Researcher: A lone tryptophan stands out among the leucines, isoleucines and phenylalanines of this site on HrtA, a putative hemin import ATP-binding protein.

The target sequence is MGNVAIKADALVKWFGEGETKTTAVKSASFEANFGELLYIVGPSGSGKTTLLSMISGILKPNEGAVLVEGKNLWQMKSDDIADLRLHKIGFVFQDYHLFPRLTTVENVAIPLILKKMDWNEAIKVALEYLEIVGLKDRAQLQPVKLSGGEQQRVAIARAIAGHPDILIFDEPTASLDGDTGRKIVDFIKTKILNPQRCVIIVTHDSRIYEFADSIMKMEDGKIIGFERNTLHVA

The starting design, an 80-residue minibinder, is MSEEEKDKFLKLLLKLFIIIFISAFTKKPPKLKKEYEELEEKIDKGIKKYFKKGVDLSEPYRKLNKAFTEKFEKELEKFL

Predicted structure:
């Protein structure tokens, strides 16, 4: 019980009504654990993004339940769901979505300021997170001056600055070349994952599967397989 | 800072968040690159203006997150 970060129970999600109804997730059950890197994989249109949205408090399932750290997510009030997203969940998008006119360190500082940290203190703390991702020397640059891999590391630093228990990546290597993508995922596995953090990567990139602790396969809205990688990294 | 200025800034942020999440969900880039860039510029200026002045945006930000939770699916369905 104490190691389960997210539990999904028979989730169903459809969109539309009548003849235009489309069921994107067709009864999905799984668990994601603290201290583990879980991949959710499958072809485009398999329901991965819809499933991710339901477990992170973005889209309400039509049926089933989501428990986040033991709390029934979709029985909470809208304010409480929003607070859970703010304090417990970090999101890193395929396109990073860094604010282009803010510096690197200012981008990382945003979640700290939104939690009422003083601007000067937030910048100081954000520099510490940039050091964690190896970009302290680039703190004063705007995103346009950064490589794709560097921008991804800034997005990671921003996401972890809020101290999330659950960190979610949506297609984190899709915009990167193969070598850069592998380095980013290796970094996530070795430096970002820890016993108090659950990491989920949604991807269709088979070249990075070796980093996963578990791989959950989706097709046509259903979970069709689960593999646990028991290889221990020394 | 006036409540009107706070409301205007939050509406821009909500619009940006909806665009970003729809883009991620549909795997399509945001429509009309010029309009998206203008929105980002207004938000970047607002962030610097309000955050450095120590304006407390926590309650308005909670309202924004509540509005997002309540409105996102409806906005997404327009693109499905």
């Amino acid at each position: 019980m104490g190691n389960v970060a997210i539990k999904a129970d028979a989730l169903v999600k459809w969109f539309g009504e009548g003849e235009t109804k489309t069921t994107a997730v067709k009864s999905a059950s799984f668990e994601a654990n603290f201290g583990e890197l879980l991949y959710i994989v499958g072809p485009s249109g398999s329901g991965k993004t819809t499933l991710l949205s339901m477990i992170s408090g973005i889209l309400k399932p039509n049926e089933g339940a989501v428990l986040v750290e033991g709390k029934n997510l979709w029985q909470m009030k809208s304010d409480d769901i929003a607070d859970l997203r703010l304090h417990k969940i970090g999101f890193v998008f395929q396109d990073y979505h860094l604010f282009p006119r803010l510096t690197t360190v200012e981008n990382v500082a945003i979640p700290l300021i939104l939690k009422k940290m003083d601007w000067n203190e937030a910048i100081k703390v954000a520099l510490e997170y940039l050091e964690i991702v190896g970009l302290k020397d680039r703190a004063q640059l705007q995103p346009v001056k950064l490589s794709g891999g560097e921008q991804q590391r800034v997005a990671i630093a921003r996401a972890i600055a809020g101290h999330p228990d659950i960190l979610i990546f949506d297609e984190p290597t899709a915009s990167l070349d193969g070598d850069t993508g592998r380095k980013i995922v290796d970094f996530i596995k070795t430096k970002i994952l820890n016993p108090q953090r659950c990491v989920i990567i949604v991807t269709h990139d088979s070249r990075i599967y070796e980093f996963a602790d578990s791989i959950m396969k989706m097709e046509d809205g259903k979970i069709i397989g689960f593999e646990r990688n028991t290889l221990h990294v020394a | 800072m006036s409540e009107e200025e706070k409301d205007k800034f939050l509406k821009l942020l909500l619009k940006l968040f909806i665009i970003i999440f729809i883009s991620a969900f549909t795997k399509k880039p945001p429509k009309l690159k010029k309009e998206y860039e203008e929105l980002e510029e207004k938000i970047d200026k607002g962030i610097k203006k309000y955050f450095k002045k120590g304006v407390d945006l926590s309650e308005p930000y909670r309202k924004l997150n509540k509005a997002f939770t309540e409105k996102f699916e409806k906005e997404l369905e327009k693109f499905l």

Modeller: That is the target's Trp119, which meets the binder's second helix. The first helix lies against the target's Phe93 and Phe99, and the third runs past its Leu114 and Leu59. Every structure and outcome here is a computer prediction, with nothing measured.

Researcher: What's the likely effect on the starting binder of serine in place of Ile20, arginine in place of Lys27 and aspartate in place of Lys52?

Modeller: Likely a large loss in binding. Originally, Ile20 rests on the target's Phe93 and His97, Lys27 forms a salt bridge with its Asp170, and Lys52 lies against its Trp119. The variant has no reliable placement. Losing nonpolar surface may matter, but the edits can't be separated.

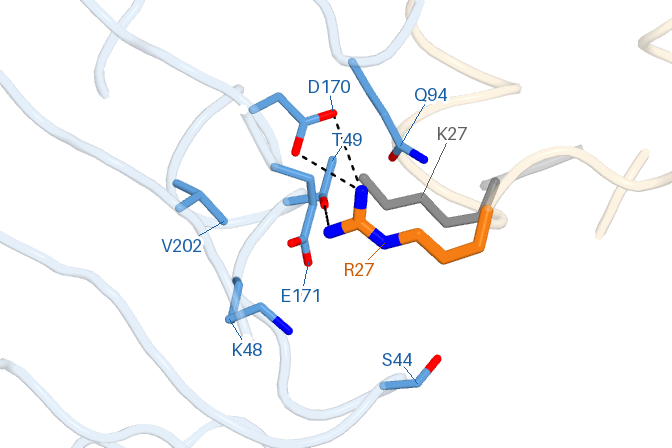
Arginine in place of Lys27 near the target's Thr49 and Asp170, with the old side chain gray, the new one orange and target residues blue. Only one of the repeated predictions is pictured each time, with dashes for its possible hydrogen bonds; only those that persist from model to model count as bonds in the text.

Researcher: What follows from histidine in place of Lys27 and tryptophan in place of Leu76?

Modeller: Decline, as predicted against the starting design. Mostly neutral histidine trades the salt bridge to the target's Asp170 for a hydrogen bond. Trp76 keeps the target's Phe15 but loses its Leu59, and the binder's Phe25 slips off Phe15 too, possibly crowded out.

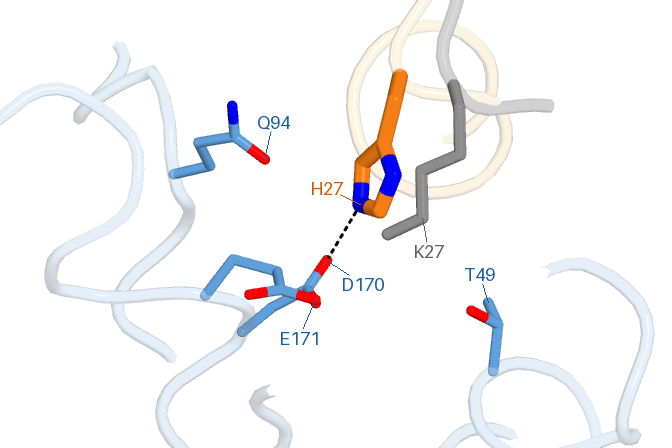
Histidine in place of Lys27, near the target's Thr49 and Asp170.

Researcher: Should I worry about isoleucine in place of Leu16, valine in place of Ile20 and methionine in place of Glu77?

Modeller: Yes, binding is predicted to worsen. Val20 keeps the same partners and Met77 gains the target's Phe15, but Ile16 lets go of its Phe99. Isoleucine branches nearer the backbone than leucine, which may spoil that fit.

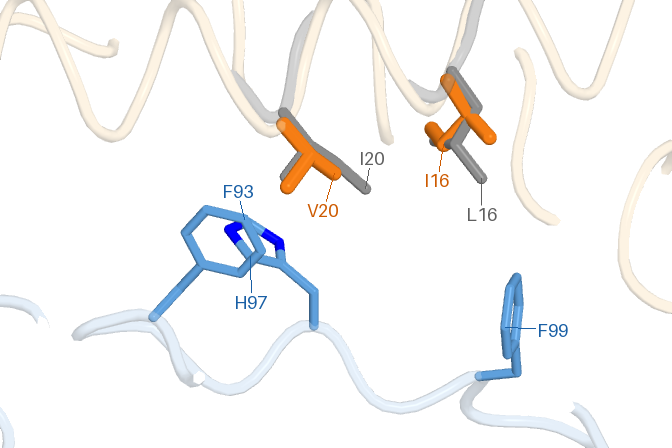
Valine in place of Ile20 and isoleucine in place of Leu16, with the target's Phe93, His97 and Phe99.

Researcher: Is binding tighter or looser with leucine in place of Phe25 and serine in place of Ile47?

Modeller: Much looser, by prediction. In the starting design, Phe25 covers the target's Phe15, Thr49, Thr50 and Leu59, and Ile47 meets its Phe99 and Leu102. The variant finds no dependable pose. Small, polar serine seems the harsher edit for such oily surroundings.

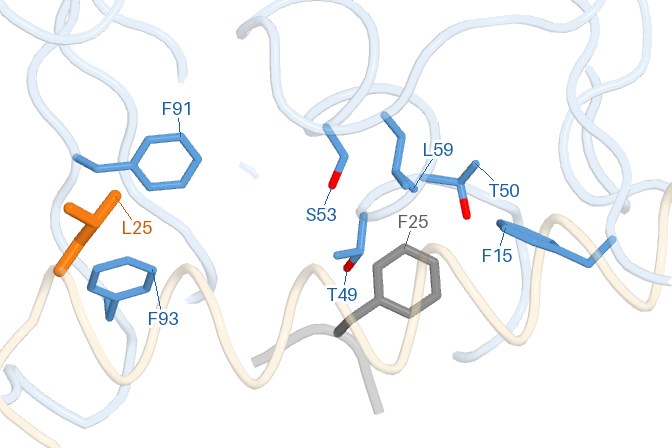
Leucine in place of Phe25, overlaid on the earlier pose near the target's Phe15, Thr49 and Leu59.

Researcher: Any benefit from isoleucine in place of Leu16 and phenylalanine in place of Glu73?

Modeller: None; the pair is a large predicted liability, with no convincing placement. Leu16 normally touches the target's Phe99, while Glu73 pairs with its Lys13 and leans on its Leu59. Phenylalanine cannot form that salt bridge, which may compound a poor fit at 16.

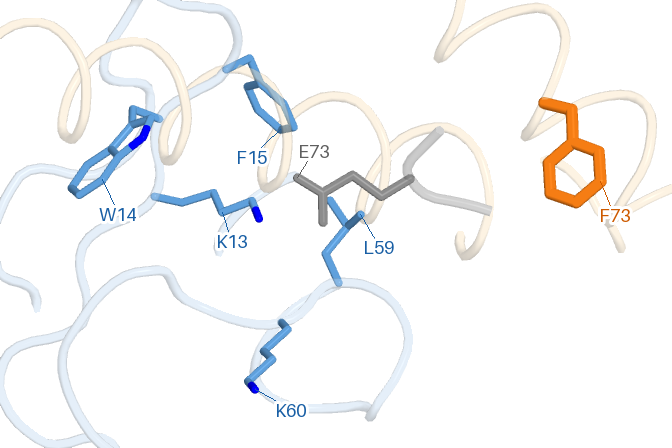
Phenylalanine in place of Glu73, overlaid on the earlier pose near the target's Lys13 and Leu59.

Researcher: Arginine in place of Asp44 and tyrosine in place of Lys52: good idea or bad?

Modeller: Bad; predicted binding drops. Tyr52 stays on the target's Trp119. Arg44 picks up the target's Leu102 but gives up its Phe99 and a hydrogen bond to its Arg101 backbone. A positive charge beside Arg101 may also be unwelcome.

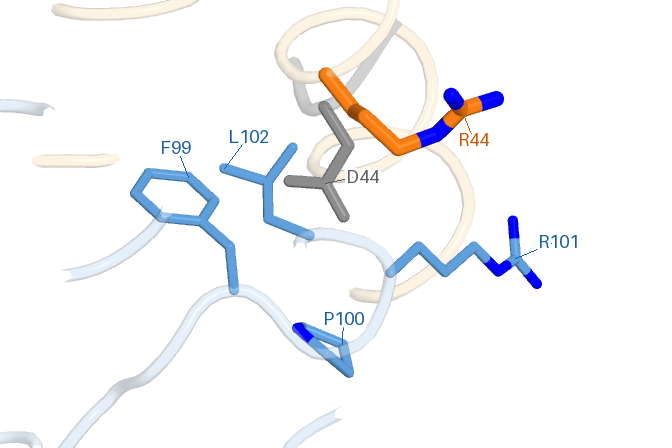
Arginine in place of Asp44, beside the target's Phe99, Arg101 and Leu102.

Researcher: What's the likely effect of serine in place of Asp44 and glycine in place of Phe51?

Modeller: Likely a large gain, making this the current lead. Ser44 trades the target's Phe99 and Arg101 for its Leu102. Phe51 presses on the target's Ile113, Leu114 and Trp119, whereas glycine only grazes that patch. Yet the binder's Lys48 now reaches Trp119, its Leu57 reaches Leu114, and its Asp56 forms a salt bridge with the target's Lys116. Less bulk may let the helices settle closer, though neither edit can claim the gain alone.

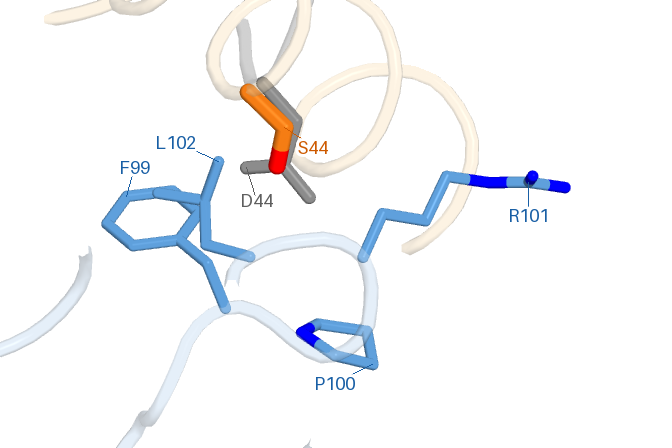
Serine in place of Asp44, beside the target's Phe99, Arg101 and Leu102.

Researcher: A verdict on tryptophan in place of Phe21 and glutamine in place of Glu40?

Modeller: Improvement, in the prediction, so both join the current lead. The larger Trp21 keeps the target's Ile58 and Phe93 and adds its Phe91. Where Glu40 only brushes the target, Gln40 settles on its Phe99 and Pro100 and hydrogen-bonds to its Leu98 backbone. An amide can donate that bond; a charged carboxylate cannot.

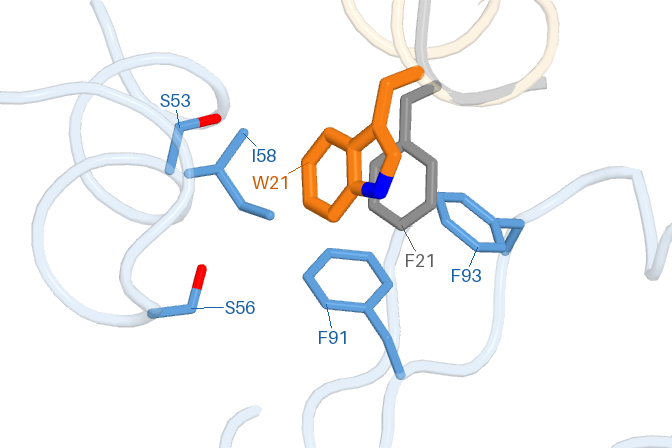
Tryptophan in place of Phe21, among the target's Ile58, Phe91 and Phe93.

Researcher: Could arginine in place of Lys66 and proline in place of Leu76 wreck binding?

Modeller: Yes, it is predicted to fall far below the current lead. Arg66 keeps the salt bridge to the target's Asp79, and Pro76 still touches its Phe15 and Leu59, so these contacts explain little. Proline lacks the backbone hydrogen a helix needs and may strain the third helix.

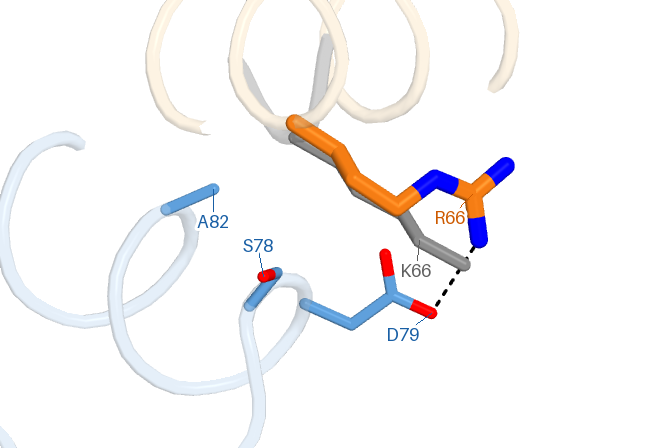
Arginine in place of Lys66, near the target's Ser78, Asp79 and Ala82.

Researcher: Tighter or looser with tyrosine in place of both Gly51 and Lys52?

Modeller: Much looser, as modelled. Tyr51 gains contact with the target's Ile113 and Trp119, but Tyr52 leaves Trp119. So does the binder's Lys48, and its Ile47 loses Ile113. A ring at 51 plausibly props the helix away again.

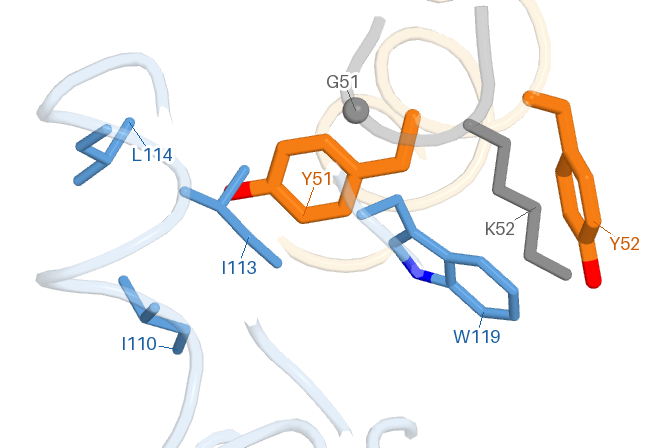
Tyrosines in place of Gly51 and Lys52, near the target's Ile113 and Trp119.

Researcher: Any benefit from threonine in place of Ile47 and aspartate in place of Glu73?

Modeller: None; predicted binding falls sharply. Asp73 retains the target's Lys13 and Leu59. In the current lead, Ile47 nestles against the target's Ile110 and Ile113, and the smaller, more polar threonine loses both, making it the likelier cause.

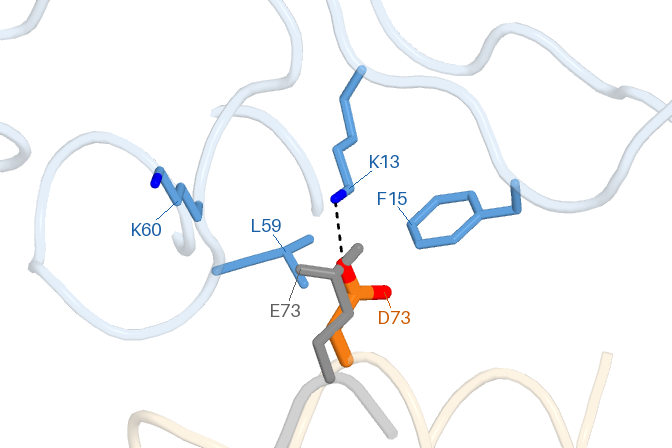
Aspartate in place of Glu73, near the target's Lys13 and Leu59.

Researcher: Methionine in place of Trp21 and tyrosine in place of Ile47: good idea or bad?

Modeller: Bad; computed affinity drops a long way. Met21 keeps the target's Ile58 and Phe93 but misses its Phe91. Tyr47 stays on the target's Ile110 while swapping its Ile113 for its Leu114. That hollow may be selective for shape.

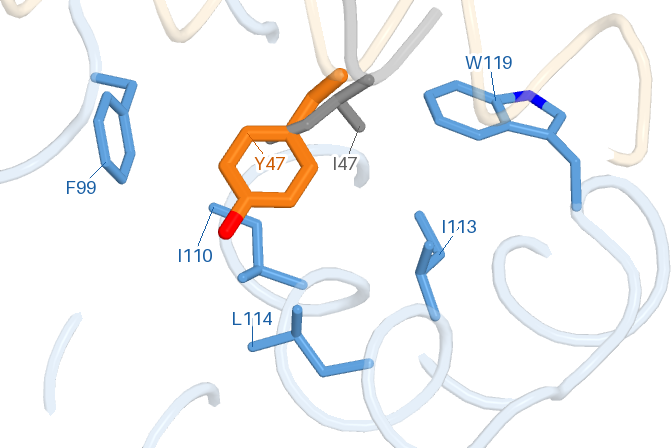
Tyrosine in place of Ile47, among the target's Ile110, Ile113 and Leu114.

Researcher: What's the likely effect of tyrosine in place of Lys48 and aspartate in place of Asn65?

Modeller: Likely a loss. Tyr48 keeps the target's Leu102 and Trp119, with a hydrogen bond replacing the salt bridge to its Glu106. Asp65 gains a salt bridge to the target's Arg85 but loses the backbone hydrogen bond there and the contact with its Ala82. The new charge pair apparently fails to compensate.

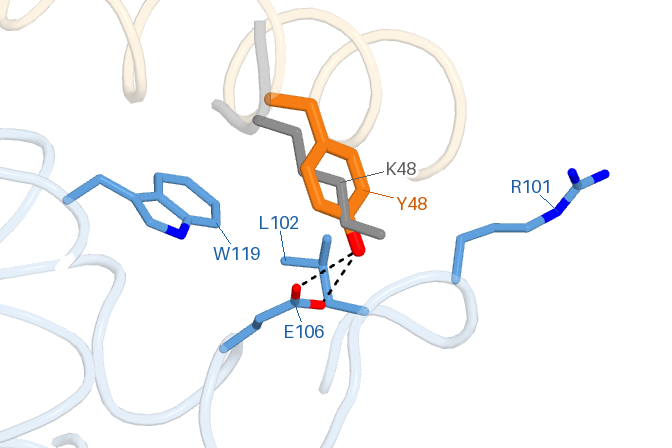
Tyrosine in place of Lys48, near the target's Leu102, Glu106 and Trp119.

Researcher: A verdict on tyrosine in place of Trp21 and glutamate in place of Lys48?

Modeller: Unchanged, or nearly so, by prediction, and the current lead stays. Tyr21 holds the target's Ile58 and Phe93 without its Phe91. Glu48 leaves the target's Trp119 and sits near its like-charged Glu106, but forms a salt bridge with its Arg101. Those effects may offset each other.

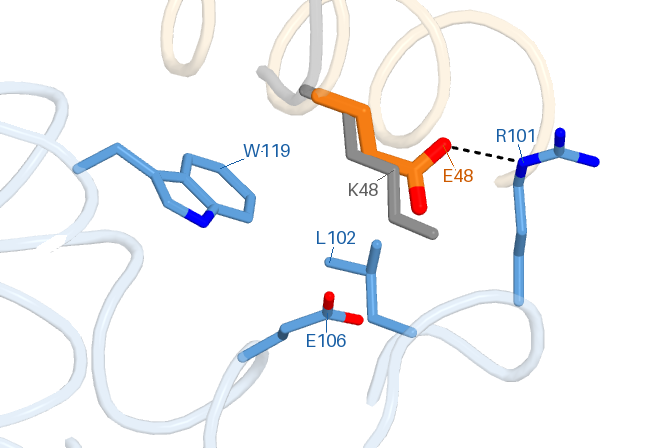
Glutamate in place of Lys48, near the target's Arg101 and Glu106.

Researcher: Should I worry about glutamate in place of Lys45, asparagine in place of Tyr61 and methionine in place of Leu64?

Modeller: No, predicted binding improves, and this becomes the current lead. Positions 45 and 64 have no lasting target contact before or after. Asn61 keeps the target's Leu114 but loses its Leu86, and the binder's Arg62 loses a salt bridge to the target's Asp83. The binder's Thr69 does reach the target's Ser78, but the contacts don't explain the gain.

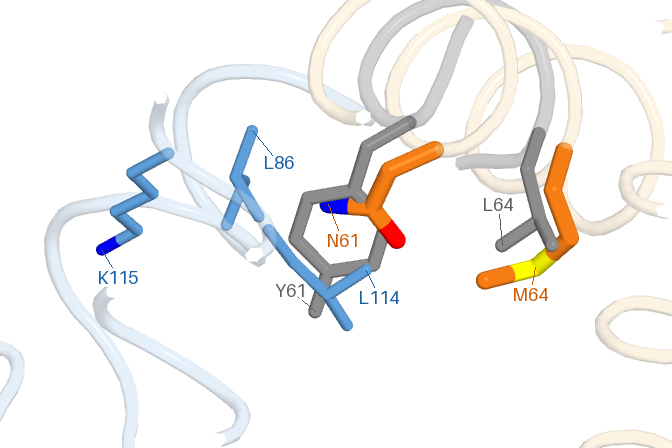
Asparagine in place of Tyr61 and methionine in place of Leu64, with the target's Leu86, Leu114 and Lys115.

Researcher: Tighter or looser with lysine in place of Leu57 and phenylalanine in place of Lys66?

Modeller: Predicted far looser, with no trustworthy pose. In the current lead, Leu57 rests on the target's Leu114 and Lys66 pairs with its Asp79. The edits put charge at a nonpolar contact and remove it from a salt bridge; either could hurt.

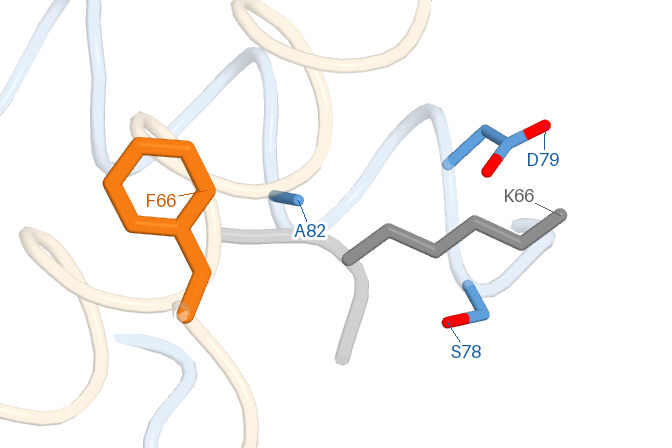
Phenylalanine in place of Lys66, overlaid on the earlier pose near the target's Ser78 and Asp79.

Researcher: Any benefit from glycine in place of Lys27 and leucine in place of Ile47?

Modeller: None; it is a large predicted setback. Glycine forfeits the hydrogen bond to the target's Thr49 and the salt bridge to its Asp170. Leu47 keeps the target's Ile110 but loses its Ile113, and the binder's Leu57 and Asn61 come off the target's Leu114. Both ends of the interface seem to loosen.

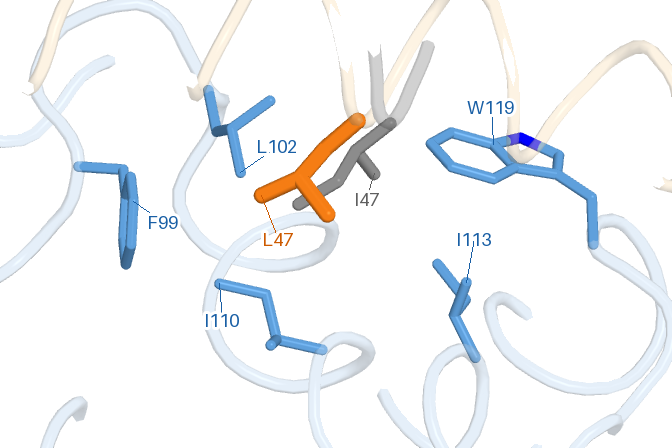
Leucine in place of Ile47, near the target's Ile110 and Ile113.

Researcher: Isoleucine in place of Phe25 and valine in place of Ile43: good idea or bad?

Modeller: Neither; predicted binding holds about steady, so the current lead stays. Ile25 keeps the target's Leu59 while losing its Thr49, Thr50 and Ser53, and Val43 still meets its Phe99. The ring at 25 appears dispensable here.

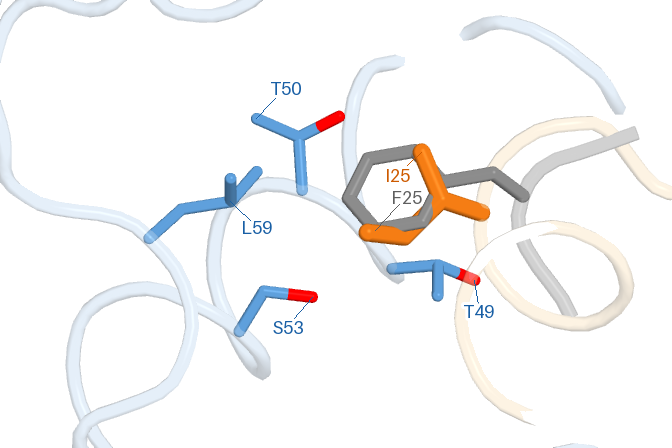
Isoleucine in place of Phe25, near the target's Thr49, Thr50, Ser53 and Leu59.

Researcher: Which design is best overall?

Modeller: The current lead, carrying Trp21, Gln40, Ser44, Glu45, Gly51, Asn61 and Met64. Its interface is confidently modelled, and its predicted binding far exceeds the starting design's.

Its sequence is MSEEEKDKFLKLLLKLFIIIWISAFTKKPPKLKKEYEELQEKISEGIKKYGKKGVDLSEPNRKMNKAFTEKFEKELEKFL

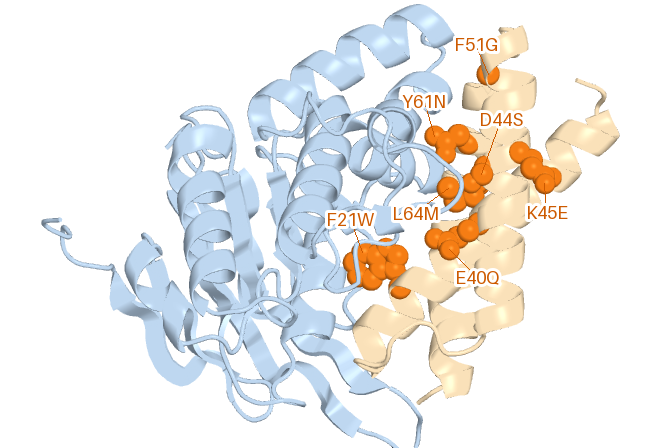
The final complex, with the target pale blue, the binder pale orange and side chains that differ from the start as orange spheres.

Researcher: What does this target want from a binder?

Modeller: The predictions favor well-fitted nonpolar contacts, though the edits come in groups, so each preference is an inference. On the binder, that means an aromatic ring at 21 and isoleucine at 20 by the target's Phe93, leucine at 16 by its Phe99, and leucines at 57 and 76 by its Leu114 and Leu59. Isoleucine at 47 suits the target's Ile110 and Ile113, and every design replacing it fares much worse. Small residues at 44 and 51 seem to allow a close approach, with glutamine at 40 bonding to the target's backbone.

Around these, the predictions favor Lys27, Lys66 and an acid at 73, facing the target's Asp170, Asp79 and Lys13. Positions 25, 43 and 48 show some tolerance. The things to avoid are bulk at 51, polar residues at 20, 47 or 57, and proline within the third helix.